A tryptophan near the C-terminus, with two phenylalanines close behind it, gave this site its aromatic character. The target was a DUF1841 family protein from Fodinibius, possibly just one domain of it, and the binder was a 118-residue nanobody, numbered sequentially rather than by an antibody scheme.

Target: MSNVNPNIAIMITSYNPLQPPDPEEWIALDESERIELVLAYHTQSESDIPNVYLHSTIHAVVEYQIAEGEKYPVKETLERLMQEGLDRHEAIHAIGSILIKYLWEVGSETNDAGDFTNDYFEEVSQLTAQKWFDEFG

Starting nanobody: QVKLEESGGGLVQAGGSLRLSCAASGRTSSIGIMGWFRQTPGKERELVAAIITSSGSTHYADSVKGRFTISRDNAKSTVYLQMNSLKPEDTAVYYCAARSLFGPYRYWGPGTQVTVSS

Here is the predicted structure of the unmutated complex.
């Protein structure tokens, strides 16, 4: 089942982190297309982001993991962070702060979303808003 | 680079109030969160309050909720900590700190002493 909805047009033309994209449409995009949608949002809406491409890549990867639902603990963590007071965009950033640590450790061999170690997913499953605000290097 | 400088510390009686200020200068566009930490000798620094610069959303340690308020001015260069109903256990060096949304707190002020006498 390479594409459950081959004739459903991918209708995503813009991205807003406060509103989840349709999971099936998001997954069906190429990684570069997801990154470009996130990049367009941040370039248009949030000026002066350092290394906006890396920022957008991290964001797009987290969104992919959320779209995969119960396959990863990422959607559950997003929902918990929002219950703790973060908006959806802030919750994605909190998860992204963990993701960037593992991308750095693995180097440049990052694959498509979902090829991360159990350590990354374990840390995400234990993340709280308190821990994110306390992030001490 | 970002430079942070605190002011407003001092000696105050229990039950009193102080207002700390933190001025940020330099490449402030990289700052996503600003916060106040405090530290007593022999203990680890602890987060007191934080504010997300884009949304204005705030976060507080349980020990200060209802007594302390973090805020930011219109110029977005200065962050304040209003400390009310001060207790002797609030005595500490208070540090202003700043971070990007994805990284740890990389920028720290030199700290300002707050002493609450009973």
């Amino acid at each position: 089942m390479s594409n459950v909805n081959p004739n459903i047009a991918i209708m995503i033309t813009s991205y807003n982190p406060l509103q989840p994209p349709d999971p099936e449409e998001w997954i069906a995009l190429d990684e570069s297309e997801r990154i470009e949608l996130v990049l367009a949002y941040h370039t248009q809406s949030e000026s002066d982001i350092p290394n906006v491409y890396l920022h957008s890549t991290i964001h797009a990867v987290v969104e992919y993991q959320i779209a995969e639902g119960e396959k990863y603990p990422v959607k559950e963590t997003l929902e918990r962070l929002m219950q703790e007071g973060l908006d959806r965009h802030e919750a994605i950033h909190a998860i992204g702060s963990i993701l960037i640590k593992y991308l750095w450790e693995v180097g440049s061999e990052t694959n498509d979303a979902g090829d991360f170690t159990n350590d990354y997913f374990e840390e995400v499953s234990q993340l709280t808003a308190q821990k994110w605000f306390d992030e001490f290097g | 680079q970002v430079k942070l400088e605190e002011s407003g510390g001092g000696l105050v009686q229990a039950g009193g109030s102080l207002r700390l200020s933190c001025a940020a200068s330099g490449r402030t566009s990289s700052i996503g969160i600003m916060g106040w930490f405090r530290q007593t000798p022999g203990k680890e620094r602890e987060l007191v309050a934080a504010i997300i610069t884009s949304s204005g959303s705030t976060h507080y340690a349980d020990s200060v909720k209802g007594r302390f308020t973090i805020s930011r001015d219109n110029a977005k260069s200065t962050v304040y900590l209003q400390m009310n109903s001060l207790k002797p256990e609030d005595t500490a060096v208070y540090y202003c700190a700043a971070r990007s949304l994805f990284g740890p707190y990389r920028y720290w002020g030199p700290g300002t002493q707050v002493t609450v006498s009973s």

All structures here were computed, and every change in binding was a prediction rather than a measurement.

At the start, the nanobody's CDR2 hydrogen-bonded to the target's Glu90, while CDR3 lay along target Trp132 to Gly137 and set its own Phe102 among the target's helices. Each mutant was made from, and compared with, the best design so far, called the reference.

With I52T in CDR2 and L101Y in CDR3, predicted binding was stronger. Threonine kept isoleucine's contacts with target Glu90, Trp132 and Phe133 and added a hydrogen bond to Glu90, plausibly a better match for a carboxylate. Tyrosine met target His93 and Trp132 much as leucine had. Both edits entered the reference.

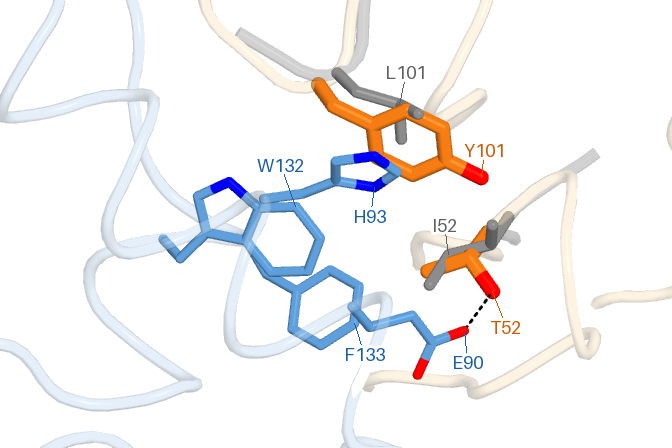
I52T and L101Y beside Glu90, His93, Trp132 and Phe133, with old side chains gray, new ones orange and target residues blue. Throughout, dashed lines are the polar contacts of just the one model drawn; the description keeps to bonds found in a majority of the models.

The mutant I33R, S54R and F102M fell far behind in the prediction. It could not be placed reliably, so its contacts were unknown. The edits had replaced an isoleucine against target Trp132 and Phe133, a serine bonded to target Glu90, and the ring lodged among the helices; any could have mattered.

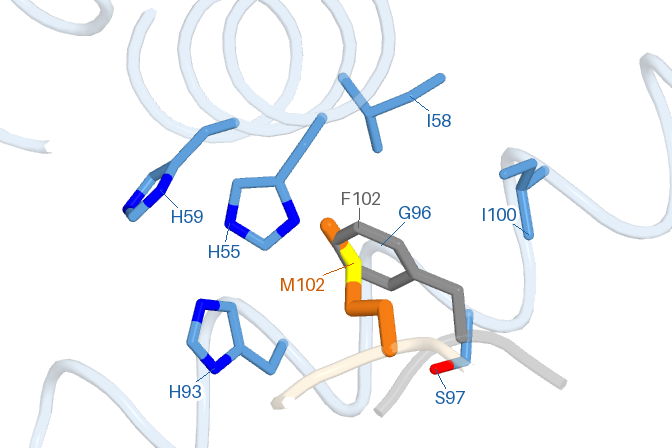
F102M with target His55, Ile58, His93 and Ile100.

G32D and I33V, both in CDR1, increased predicted affinity and were kept. Aspartate brushed target His93 and Trp132, where glycine had made no steady contact, and valine preserved the contacts with Trp132 and Phe133. These small changes did not clearly explain the gain.

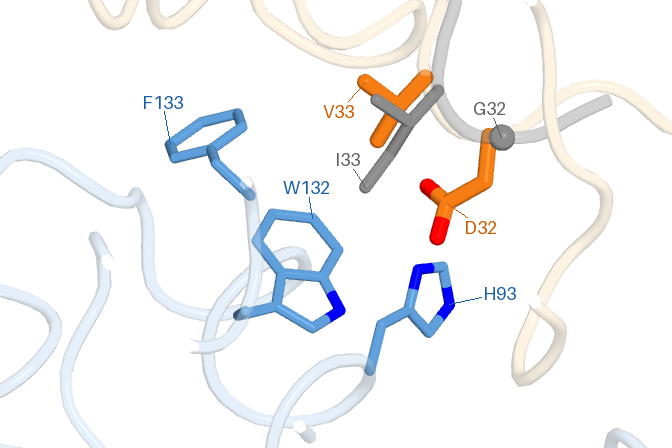
G32D and I33V near target His93, Trp132 and Phe133.

Combining R27K, S55G and Y101L gave a mutant expected to be a weaker binder. Lysine lost arginine's salt bridge to target Asp48, and glycine gave up serine's side-chain bonds to target Asp87 and Glu90. Leucine touched target His55 but not His93, whereas tyrosine had reached both. The reference stayed.

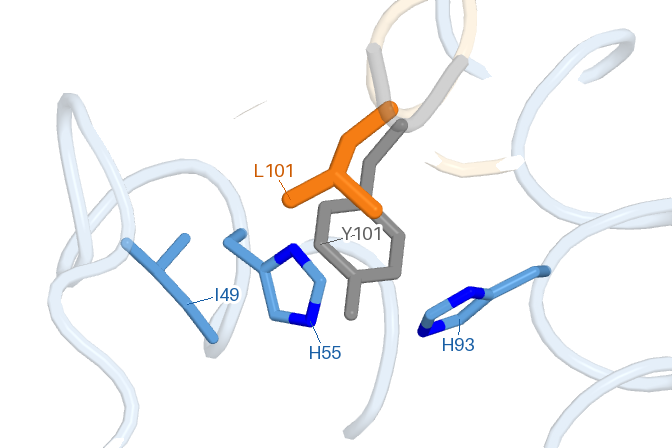
Y101L with target Ile49, His55 and His93.

S57N, S100G and Y105W came out ahead in the prediction and together formed the new reference. Asparagine retained serine's hydrogen bonds to target Glu90 and the Gly85 backbone while fitting more closely against Glu90. Position 100 had no steady contact either way. Tryptophan, still bonded to the target's backbone, now lay against Phe133 and Phe136 and added a backbone bond to Gly137, so its larger ring may have suited this aromatic stretch. Elsewhere, binder Asp32 gained a hydrogen bond to target His93.

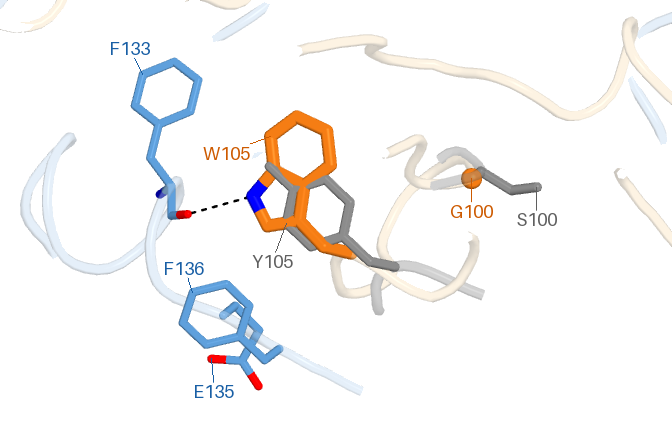
Y105W and S100G with target Phe133, Glu135 and Phe136.

Predicted affinity decreased with S29T and S55L, which were dropped. Threonine engaged target Asp48 as serine had. Leucine touched target Leu18 but could not repeat serine's hydrogen bond to Asp87, and binder Thr52 lost its bond to Glu90. A greasy side chain probably fitted poorly in this acidic patch.

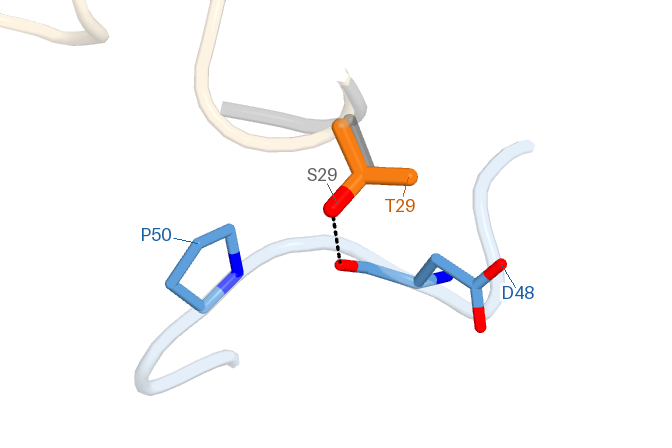
S29T beside target Asp48 and Pro50.

For S54Y with N57E, predicted binding was far weaker, and the nanobody docked differently. Tyrosine grazed target Trp104 rather than Glu46 and His89, and glutamate sat against target Asn51, abandoning asparagine's bonds to Gly85 and Glu90. Repulsion between the new carboxylate and Glu90 may have contributed.

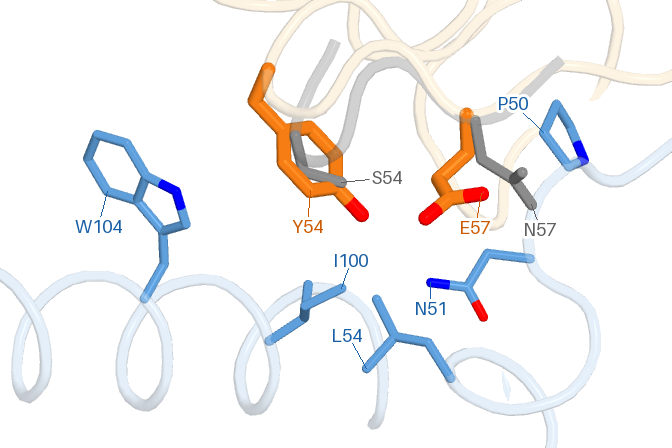
N57E and S54Y near target Pro50, Asn51 and Trp104, with the old binder laid onto the new pose.

N57K, H59S and W105Y were together expected to make a much weaker binder. Lysine bonded to the target's Glu84 backbone and serine to its Gln130, so neither held Glu90 as asparagine and histidine had. Tyrosine lost tryptophan's ring contacts with target Phe133 and Phe136. Even a positive charge at 57 did not find Glu90.

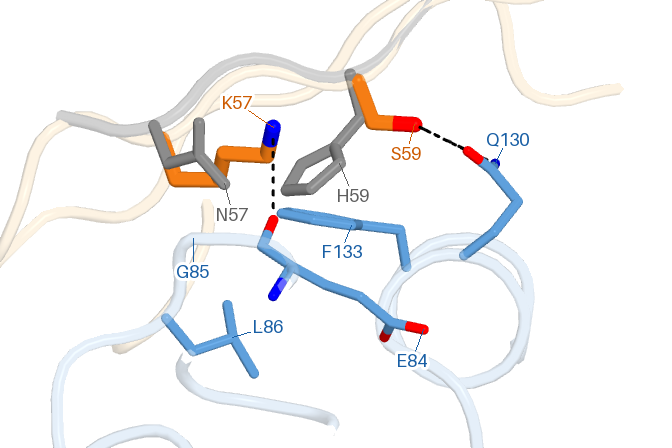
N57K and H59S with target Glu84, Gly85, Gln130 and Phe133, with the old binder laid onto the new pose.

The mutant carrying D32G, R99K and W105Y trailed far behind in the prediction. Glycine removed the hydrogen bond to target His93, while lysine reproduced arginine's contacts with target Trp132. Tyrosine kept only the bond to the target's Phe133 backbone. The changes at 32 and 105 therefore seemed the likelier causes.

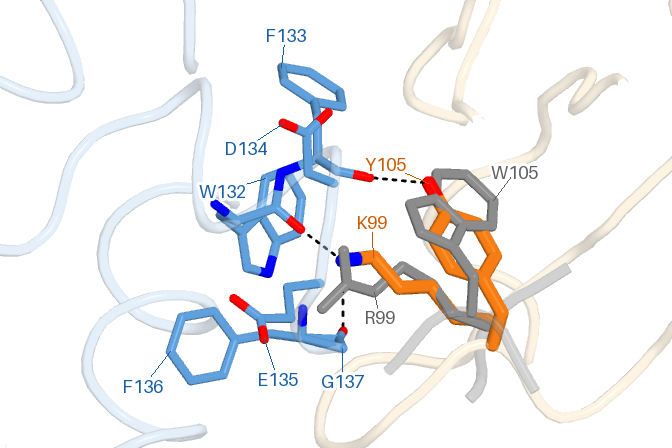
W105Y and R99K along target Trp132 to Gly137.

S29N and F102Y left predicted binding essentially unchanged, so the reference stood. Asparagine bonded to target Asp48 itself instead of its backbone. Tyrosine preserved phenylalanine's contacts with target His55, Ile58, His93, Gly96, Ser97 and Ile100 and added hydrogen bonds to His55. The pocket apparently had room for a hydroxyl, though the extra bonds brought the pair no net gain.

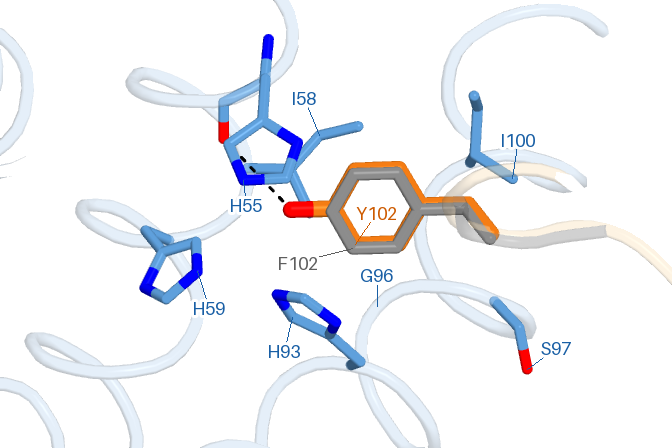
F102Y among target His55, Ile58, His93 and Ile100.

With R99G and Y101K, predicted affinity decreased sharply, and no trustworthy arrangement emerged. Arginine had rested on target Trp132 and bonded to its backbone, and tyrosine had covered target Ile49, His55 and His93. Removing both could have left CDR3 poorly supported, though there were no new contacts to confirm this.

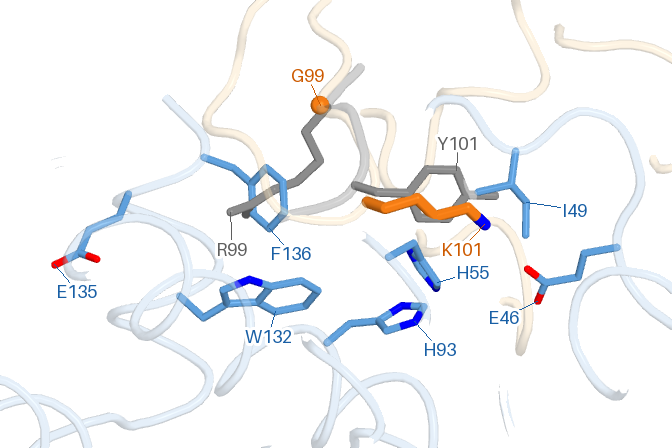
Y101K and R99G near target Ile49, His55, His93 and Trp132.

T52V and N57S made predicted binding much weaker. Valine, shaped like threonine but lacking its hydroxyl, still touched target Glu90 without bonding to it. Serine lost asparagine's bonds to target Gly85 and Glu90 and only skimmed Asp87. Serine had made those bonds in earlier designs, so its behaviour here probably depended on its neighbours.

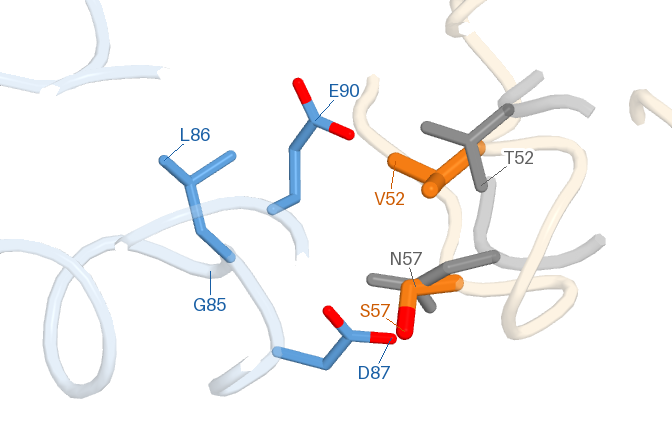
N57S and T52V with target Gly85, Asp87 and Glu90.

A large drop in predicted affinity followed T52V, S54G and W105Y. Valine touched target Trp132 and Phe133 but again could not bond to Glu90, and glycine gave up serine's faint contacts. Tyrosine lost the ring contacts with target Phe133 and Phe136 and the backbone bonds to Glu135 and Gly137. Both the acidic and aromatic patches seemed less well held.

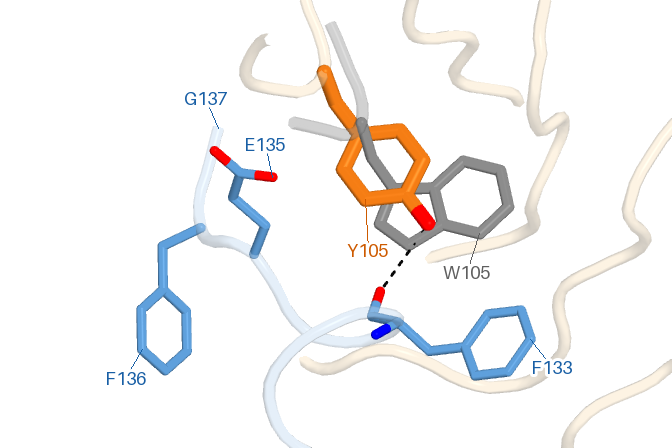
W105Y with target Phe133, Glu135, Phe136 and Gly137.

The combination of T52V, N57T and R99K came out far behind in the prediction. Valine once more lacked the bond to target Glu90, while threonine at 57 kept its own but missed the Gly85 backbone. Lysine held target Trp132 and gained a salt bridge to Glu135, which apparently could not offset the losses, among them binder Asp32's bond to target His93.

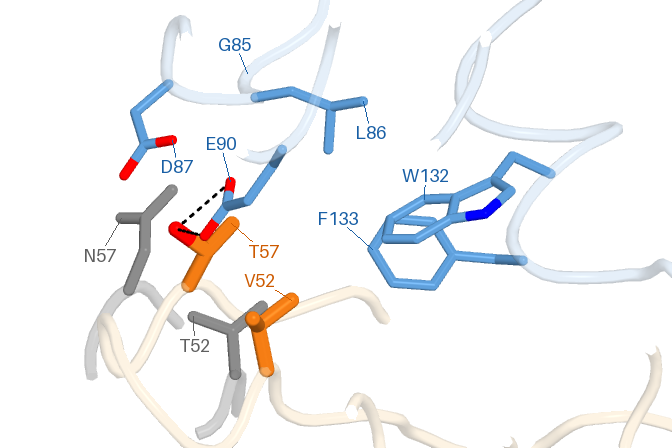
N57T and T52V near target Gly85, Glu90, Trp132 and Phe133.

S54A with Y101W was expected to bind far more weakly. Alanine lost serine's light touch on target Glu46 and His89, and tryptophan met target His55 and His93 but no longer Ile49. Binder Asp32 and Asn57 also lost their bonds to target His93 and Gly85, respectively, so the bulkier ring may have shifted neighbouring loops.

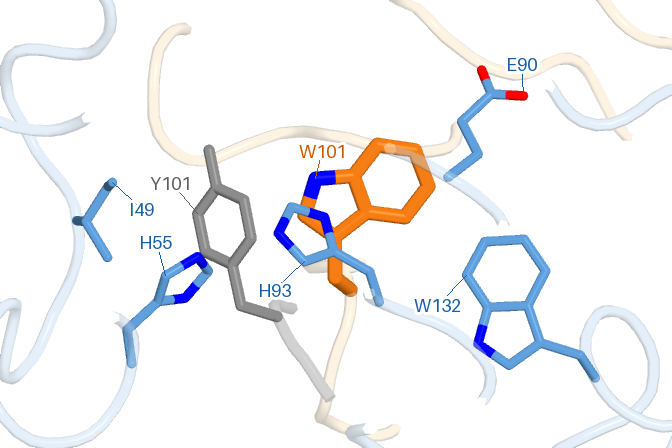
Y101W with target Ile49, His55, His93 and Trp132.

Predicted affinity fell steeply for T52V, S54K and P104D. Lysine formed a salt bridge with target Glu46, but valine forfeited the Glu90 bond. Proline had nestled against target Glu135, Phe136 and Gly137, whereas aspartate touched only Phe136. A negative charge was plausibly unwelcome so near Glu135.

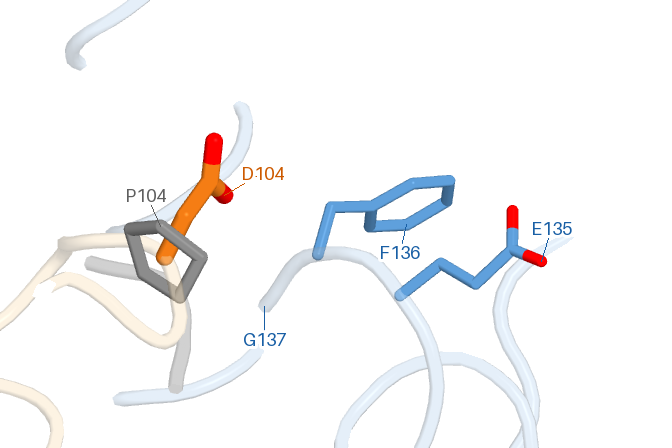
P104D beside target Glu135, Phe136 and Gly137.

A50V and F102Q yielded far weaker predicted binding and no dependable model of the complex. Valine added bulk where alanine had just reached target Phe133, and glutamine replaced the ring among the helices. As with methionine earlier, losing that ring was a reasonable suspect, but neither substitution was tried alone.

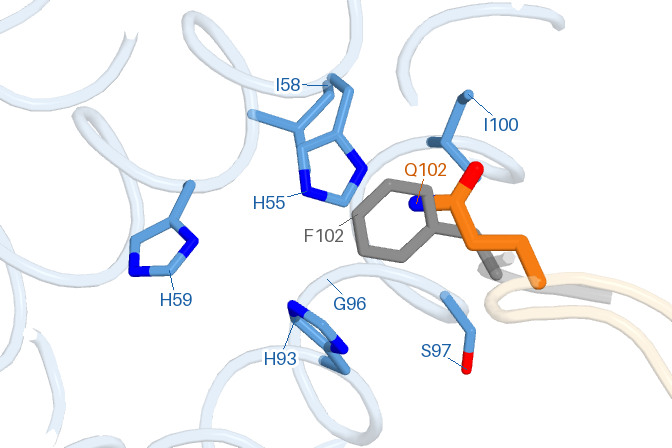
F102Q with target His55, Ile58, His93 and Ile100.

The best design overall was the fifth mutant, carrying G32D, I33V, I52T, S57N, S100G, L101Y and Y105W. Its interface was modelled with confidence, and it was predicted to bind far more strongly than the starting nanobody.

Final nanobody: QVKLEESGGGLVQAGGSLRLSCAASGRTSSIDVMGWFRQTPGKERELVAAITTSSGNTHYADSVKGRFTISRDNAKSTVYLQMNSLKPEDTAVYYCAARGYFGPWRYWGPGTQVTVSS

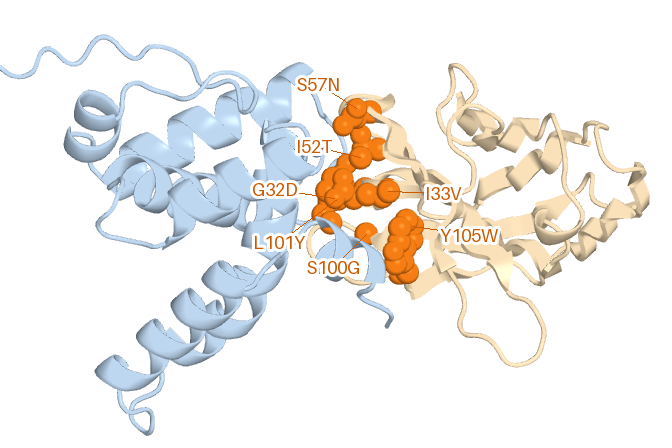
The whole final complex, with the target pale blue, the binder pale orange and side chains that differ from the start as orange spheres.

Because edits always came in groups, the lessons for single positions remained inferences. The predictions favored an aromatic ring at binder position 102, phenylalanine or tyrosine, for the pocket between target His55 and Ile100, with Tyr101 alongside and Asp32 bonding to target His93. Around target Asp87 and Glu90 they favored compact, neutral hydrogen-bond donors, supplied by Thr52, Ser55, Asn57 and His59. Along the target's aromatic tail they favored Val33 and Arg99 against Trp132, and Pro104 and Trp105 against the stretch from Phe133 to Gly137, backed by framework Phe37, Leu47 and Trp108. The changes to avoid, judging by the mutants that contained them, were removing the hydroxyl at 52 or 55, placing a charge at 57 or an acid at 104, shrinking the ring at 105, and losing the ring at 102.